Designing a minibinder against an S51 peptidase

The target was a family S51 peptidase from Corynebacterium epidermidicanis, and the binder was an 86-residue miniprotein. All structures and outcomes described here were computed, not measured in experiments.

Target sequence: MLGSVDTVYVAGGETFDLLQVMHTSGAFEMLKDKVAAGLTYIGTSAGSVVAGPTIEHIAPMDSPEKAPDLHDYTGLSLVDACIVPHASGTIPAYPISVIEEIVAKFGERLPLQLLNDGQALLVEDGKATLI

Starting design: DEIEKFVEKLMQYVKKNARRKVILLNFDSYKLTKLFMKFLRDDGGSNVYLIHPYNDDDDYRYVYIDFDDDDFFFEELFEEEDDDDD

In silico complex, binder last:
């Protein structure tokens, strides 16, 4: 509290299930409010995807059927980027063809941002920097 | 080794910049998660809330960890280093 830094780290998993659990637990609105008040958000994999405007683009990589009650794919909207994790094509479950499908289906309409293991997207004061 | 250098570079970047950050990563190992959280704690005494999947076969759930008794209430699941003396 005095001089401390509050940070949330959101780990991976299945993206559609994560978003559904955020809604049913009340965490979705609470995280948005906390980040607006100064909480640092760190996401990885699915945790990066839910931080954007929508998760609809990740359907070829993940499993919408694992969240059958989820009807609104709007993400936390902390960043203006639709993250595509595992974008190197080197992970056996996510070959380059899956990445290409996402780009082909969504790349014109959505602000896709591909990330691989050696990359991070840092957003500060509304400015995104790929590092 | 290259990933550890990347994490160190990332931490130097975070250290230089103002608060109110969103950092989006592609870590897929618990080892990297622990390394990054250690740097966060050492760099500024950060209280890190961990949200991660708890998977008991077919039942995904996410566990949130709150060290400050804020308005959040989480089901707590802690690994190794924070559970030793608590």
């Amino acid at each position: 509290m005095l001089g401390s830094v509050d940070t949330v780290y959101v780990a991976g998993g299945e993206t559609f299930d994560l978003l559904q659990v955020m809604h049913t637990s009340g965490a979705f609105e609470m995280l948005k409010d906390k980040v607006a008040a100064g909480l640092t958000y760190i996401g990885t994999s699915a945790g990066s995807v839910v931080a954007g405007p929508t998760i609809e683009h990740i359907a070829p990589m993940d499993s919408p059927e694992k969240a059958p009650d989820l009807h609104d794919y709007t993400g936390l909207s902390l960043v203006d980027a639709c993250i595509v994790p595992h974008a190197s094509g080197t992970i056996p479950a996510y070959p380059i063809s899956v990445i290409e499908e996402i780009v082909a289906k969504f790349g014109e309409r959505l602000p896709l941002q591909l990330l691989n293991d050696g990359q991070a997207l840092l957003v500060e004061d509304g400015k995104a920097t790929l590092i | 080794d290259e990933i550890e250098k990347f994490v160190e570079k990332l931490m130097q970047y975070v250290k230089k910049n103002a608060r109110r950050k969103v950092i989006l990563l592609n870590f897929d190992s618990y080892k990297l998660t622990k390394l990054f959280m250690k740097f966060l704690r050492d760099d500024g005494g950060s209280n890190v809330y961990l949200i991660h999947p708890y998977n008991d076969d077919d039942d995904y759930r996410y566990v949130y960890i709150d060290f400050d008794d804020d308005d959040f209430f989480f089901e707590e699941l802690f690994e190794e280093e924070d559970d030793d003396d608590d």

The binder's first strand, Lys21 to Leu25, lay between two target strands, pairing with the backbone of Tyr41 and Gly43 on one side and Leu121 and Val123 on the other. Its second strand paired with target Thr7 to Ala11. Its first helix rested on the target around Ala120, and its second covered target Tyr9 and Ile42. Each variant was made from the working design, meaning the best so far, and only improvements were carried forward.

1. F6A and Y62L changed two aromatic residues. Binder Phe6 had rested on target Gly118, Gln119 and Ala120, while binder Tyr62 had touched target Leu18 and Val21 and hydrogen-bonded to the backbone of Gly12 and Glu14. The variant was predicted to bind more weakly than the working design. It could not be placed reliably on the target. Lost aromatic surface was a plausible cause, though neither change was tested alone.

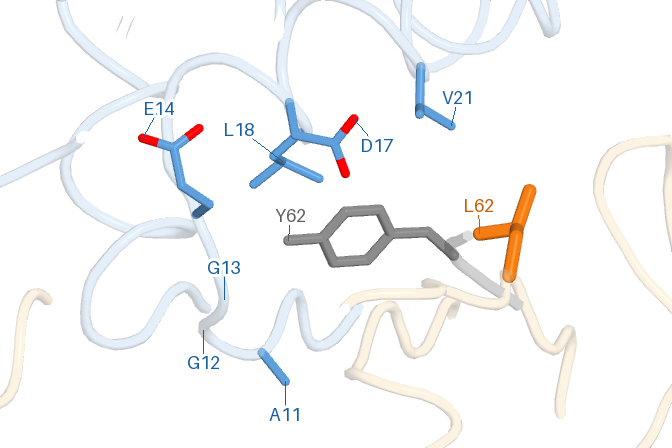
Y62L near target Gly12, Glu14, Leu18 and Val21, with the old side chain in gray, the new one in orange and target residues in blue. Throughout, dashed lines are the polar contacts of just the one model drawn; the text follows the consensus of the predictions, so the two can differ.

2. I23V shortened a first-strand side chain that had lain against target Ile42 and Leu122. Swapped into the working design, it impaired predicted binding. No dependable model of the complex emerged, but at this stage the interface may have relied on the packing that one extra methyl group supplied.

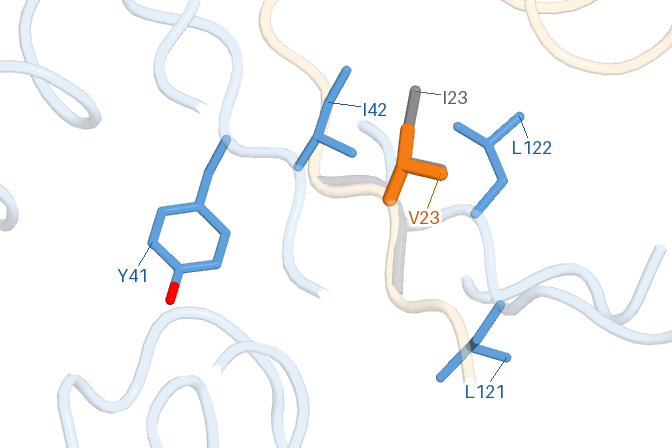
I23V beside target Ile42 and Leu122.

3. D28P replaced a loop aspartate that had sat near another negative charge, target Asp117. This form was computed to perform on a par with the working design and was not kept. Proline touched target Asp117, but binder Asn26 lost its hold on target Pro85 and the His86 backbone. Those losses may have offset any relief from repulsion.

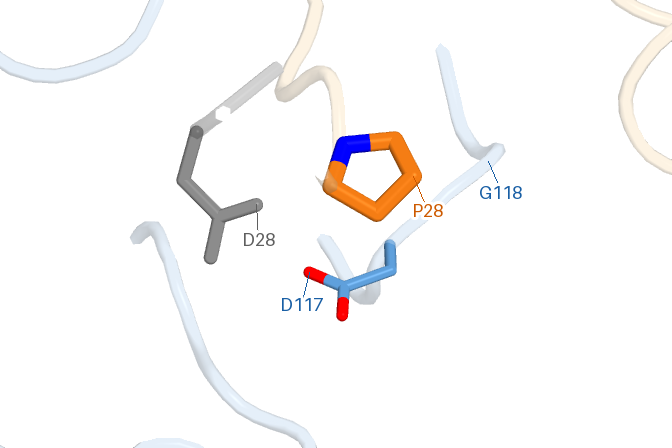
D28P beside target Asp117 and Gly118.

4. L24K changed a first-strand leucine that had nestled among target Tyr41, Ser48, Ala51, Val79, Ile83 and Leu121. Modeling suggested that the binder lost affinity. Its placement became uncertain, probably because burying a charge in this largely nonpolar pocket was costly.

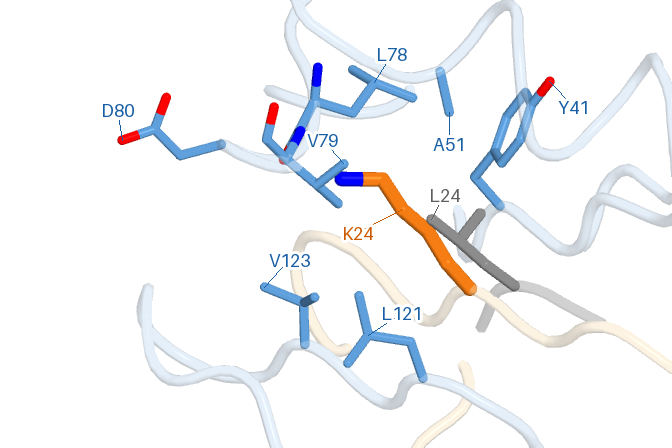
L24K among target Tyr41, Ala51, Val79 and Leu121.

5. R19Y and L24F changed a loop arginine with no lasting target contact and the same pocket leucine. With both applied, predicted binding was reduced. No trustworthy arrangement of the complex was found. Phenylalanine kept the position hydrophobic but may have been too bulky, although R19Y could also have contributed.

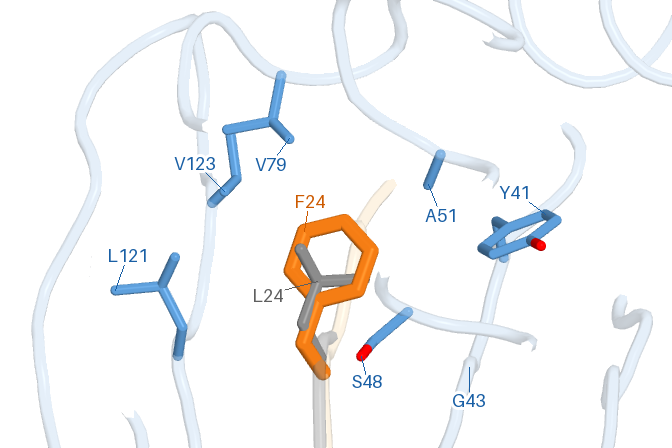
L24F among target Tyr41, Ser48, Ala51, Val79 and Leu121.

6. L25M altered the next strand residue, which had touched target Ile42, Thr44 and Ala120. It was a neutral change for modeled binding and was set aside. Of those side-chain partners, methionine retained only Thr44, but the backbone hydrogen bonds to target Gly43, Ser45 and Ser48 survived. The backbone therefore seemed to matter more here than the exact packing.

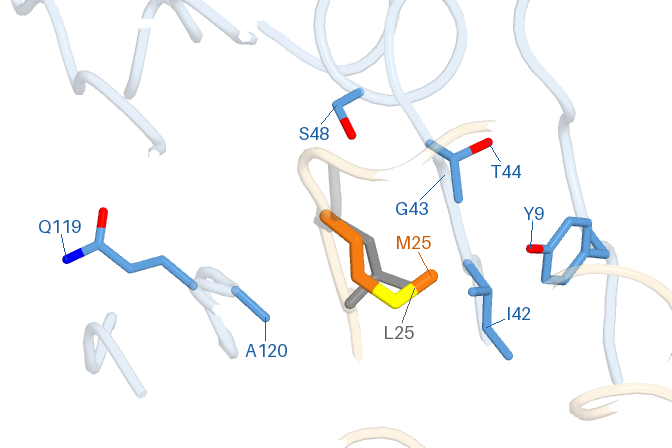
L25M near target Ile42, Gly43, Thr44 and Ala120.

7. N26G removed a loop side chain that had touched target Pro85, His86 and Asn116 and hydrogen-bonded to His86 and Asp117. The variant was predicted to bind far more strongly and became the working design. Glycine made a backbone-to-backbone hydrogen bond with target His86, and binder Leu10 and Lys15 reached target Ala120 and Glu124, respectively. Glycine's unusual backbone freedom may have let the chain leave the strand with less strain, outweighing the lost side-chain contacts.

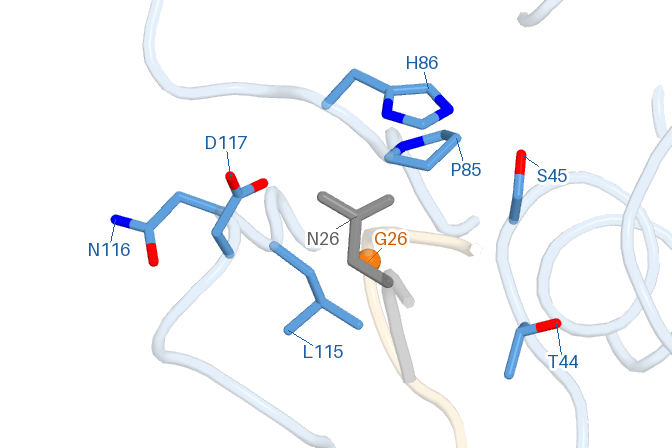
N26G near target Pro85, His86, Asn116 and Asp117.

8. L50I and F67D changed a second-strand leucine lying on target Tyr9 and a loop phenylalanine with no persistent target partner. Together they impaired computed binding. Binder Ile50 still touched target Tyr9 and binder Asp67 found no partner, while binder Lys15 and Asn47 let go of target Glu124 and Ser4, respectively. Contacts at the changed positions did not explain the decline.

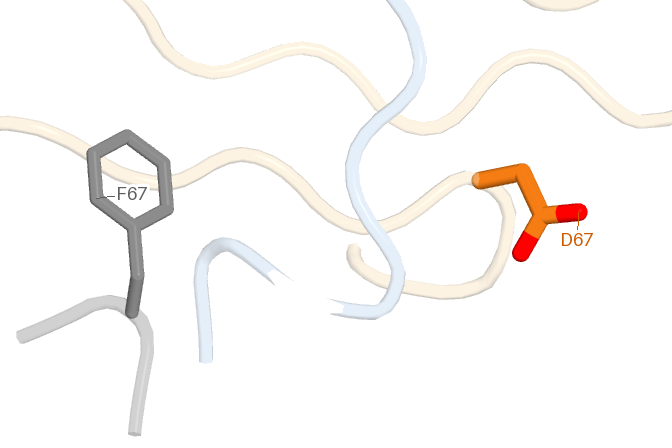
F67D, with no target residue near enough to be drawn.

9. R20I and Y49L came next. Binder Arg20 had hydrogen-bonded to target Ala36 and Asp125, and binder Tyr49 had leaned on target Leu2 and Val5. This form performed better in the predictions and became the working design. Binder Ile20 met target Leu122, as did binder Leu10 and Tyr13. Binder Leu49 touched target Val5 and Val8 and kept its strand pairing. A nonpolar cluster around target Leu122 may have helped, but the credit could not be divided between the changes.

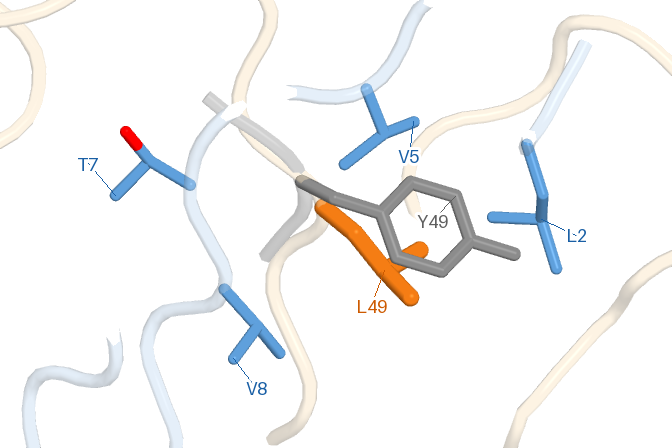
Y49L near target Leu2, Val5, Thr7 and Val8.

10. L10I and Y60W changed a helix leucine touching target Ala120 and Leu122 and a third-strand tyrosine with no stable target contact. Modeling suggested that the binder gained affinity, and both changes were carried forward. Binder Ile10 retained only target Ala120, whereas binder Trp60 spread across target Ala11, Gly13, Asp17, Leu18 and Val21 and hydrogen-bonded to Asp17. Tryptophan's broad ring and hydrogen-bond donor plausibly suited this mixed surface, although its effect was not isolated.

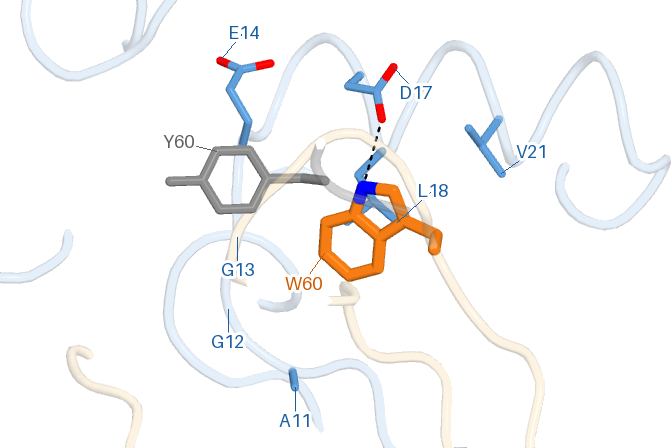
Y60W near target Ala11, Gly13, Asp17, Leu18 and Val21.

11. V22E and F36L changed a strand valine touching target Tyr41, Leu78 and Val123 and a helix phenylalanine covering target Tyr9 and Ile42. With both applied, binding was expected to fall. Glutamate lay among target Val35, Leu78 and Val123, and leucine no longer reached target Ile42. A charge in nonpolar surroundings, thinner helix packing or both could have been responsible.

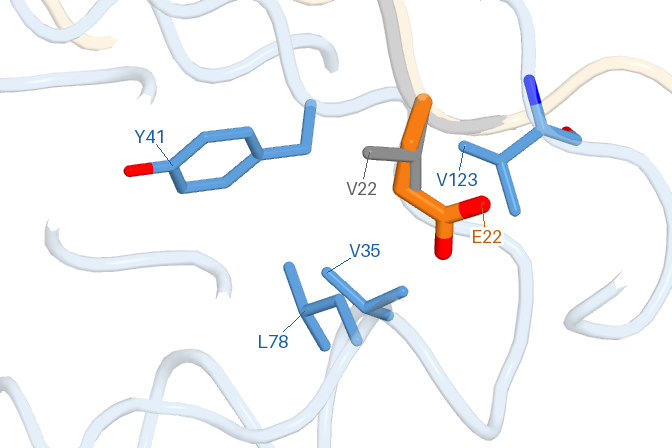
V22E among target Val35, Tyr41, Leu78 and Val123.

12. N17R and R19F altered one loop. Binder Asn17 had hydrogen-bonded to target Glu124, and binder Arg19 had formed salt bridges with target Glu124 and Asp125. The pair was a setback for predicted binding. The new arginine paired only with target Glu124, which the phenylalanine also touched. Moving the positive charge may have left this acidic patch less well matched.

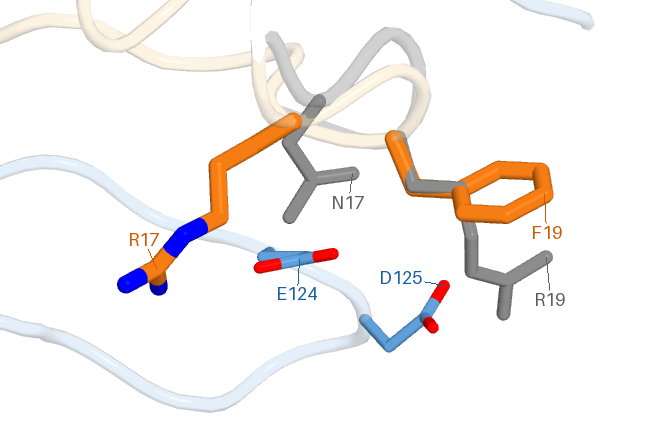
N17R and R19F beside target Glu124 and Asp125.

13. V22I and D85N changed the valine beside target Tyr41, Leu78 and Val123 and a tail aspartate with no regular target contact. Predicted binding was level with the working design, which stayed as it was. Isoleucine traded target Tyr41 for Val35 and kept the strand pairing, suggesting room for a slightly larger nonpolar side chain.

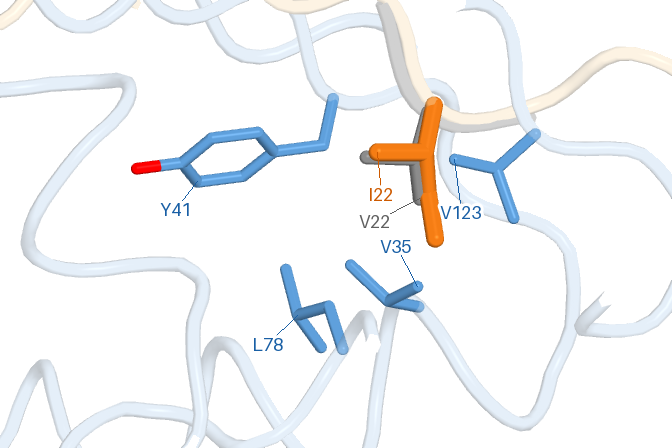
V22I among target Val35, Tyr41, Leu78 and Val123.

14. L24Q and D58G changed the leucine in the pocket around target Val79 and a loop aspartate close to target Asp17. Swapped into the working design, they weakened modeled binding. Glutamine hydrogen-bonded to the backbone of target Ser48 but lost packing with Tyr41, Ala51 and Leu121, and glycine made no lasting contact. Poorer pocket filling probably outweighed any benefit from removing the repulsive charge.

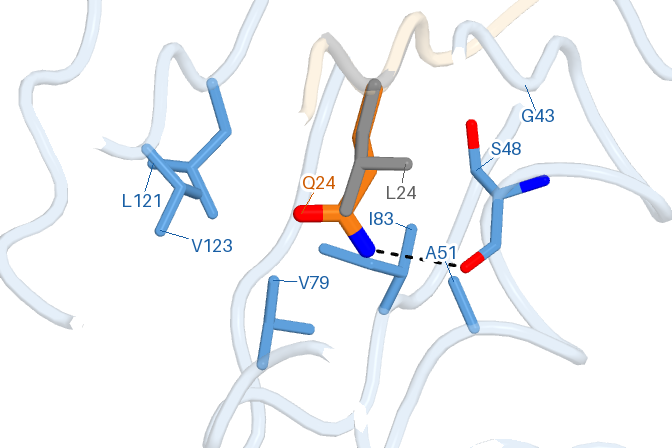
L24Q among target Ser48, Ala51, Val79, Ile83 and Leu121.

15. S46R replaced a loop serine whose backbone had hydrogen-bonded to target Asp6. This form was predicted to perform about as well as the working design and was not adopted. Arginine only grazed that aspartate and formed no salt bridge, so a nearby opposite charge was apparently not enough to help.

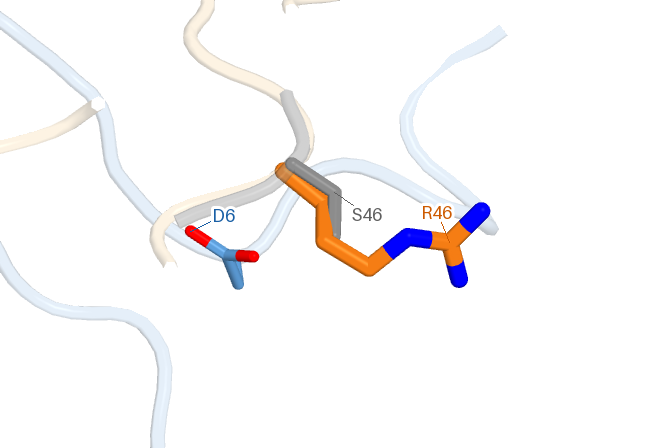
S46R beside target Asp6.

16. F6V and I23V trimmed the phenylalanine on target Gly118 to Ala120 and the isoleucine on target Ile42 and Leu122. Modeling suggested that the binder retained its affinity, and the working design stood. Binder Val6 touched only target Gly118, to which binder Lys9 now hydrogen-bonded. Binder Val23 kept its strand pairing and its contact with target Leu122. Since I23V alone had hurt the starting design's prediction, the changes adopted since may have made the interface more tolerant, although compensation by F6V was not excluded.

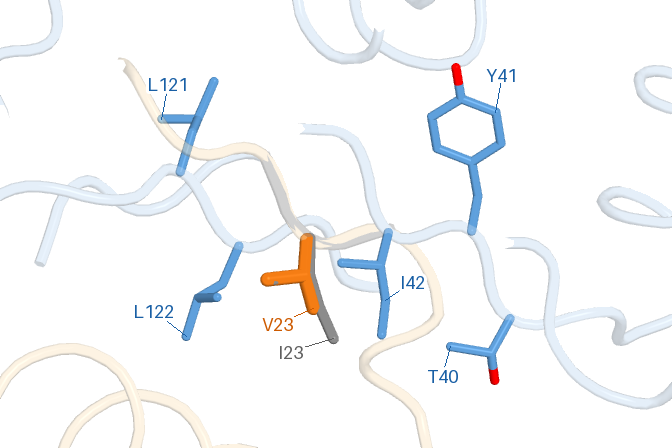
I23V near target Tyr41, Ile42 and Leu122.

17. F27H and V48P changed a loop phenylalanine against target Asp117 and a second-strand valine against target Thr7. With both applied, computed binding was reduced. Histidine gained a hydrogen bond to target Asp117, but proline merely brushed target Asp6 and Thr7, and binder Asp28 lost packing with target Ala11 and Gly12. Proline's constrained backbone may have distorted the strand, though the histidine could have shared the blame.

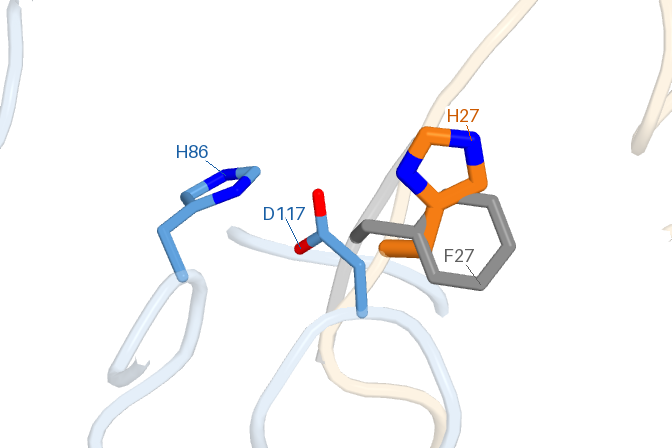
F27H beside target His86 and Asp117.

The best design overall was variant 10, carrying L10I, R20I, N26G, Y49L and Y60W. Its interface was modeled with confidence, and its predicted binding was far better than that of the starting design.

Final design: DEIEKFVEKIMQYVKKNARIKVILLGFDSYKLTKLFMKFLRDDGGSNVLLIHPYNDDDDWRYVYIDFDDDDFFFEELFEEEDDDDD

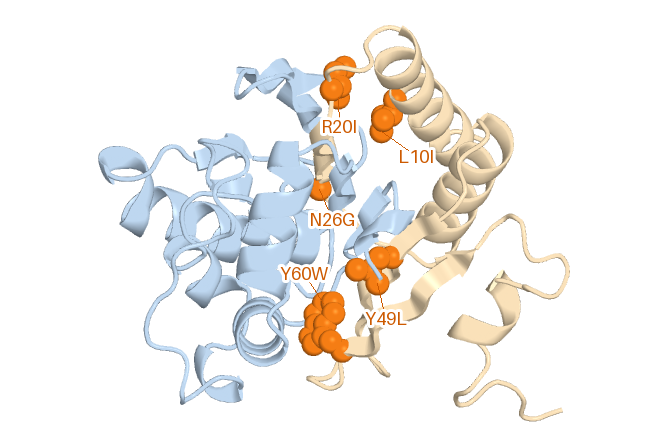
The final complex, with the target in pale blue, the binder in pale orange and the side chains that differ from the start as orange spheres.

The predictions favored a binder that paired its strands with the target's, through binder positions 21 to 25 and 47 to 51, and backed that pairing with well-fitted nonpolar side chains. Leucine was preferred in the pocket at binder position 24, while 22 accepted valine or isoleucine and 25 accepted leucine or methionine. Isoleucine was the safer choice at 23. Glycine at 26 gave the only large gain, and the only one traceable to a single change.

Evidence from paired changes also favored binder Ile20 with Leu49, Ile10 with Trp60, and an arginine at 19 facing target Glu124 and Asp125. The predictions argued against lysine at binder position 24 and, less directly, against glutamine or phenylalanine there, glutamate at 22, proline at 48, and shrinking the aromatics at 6 and 62 together.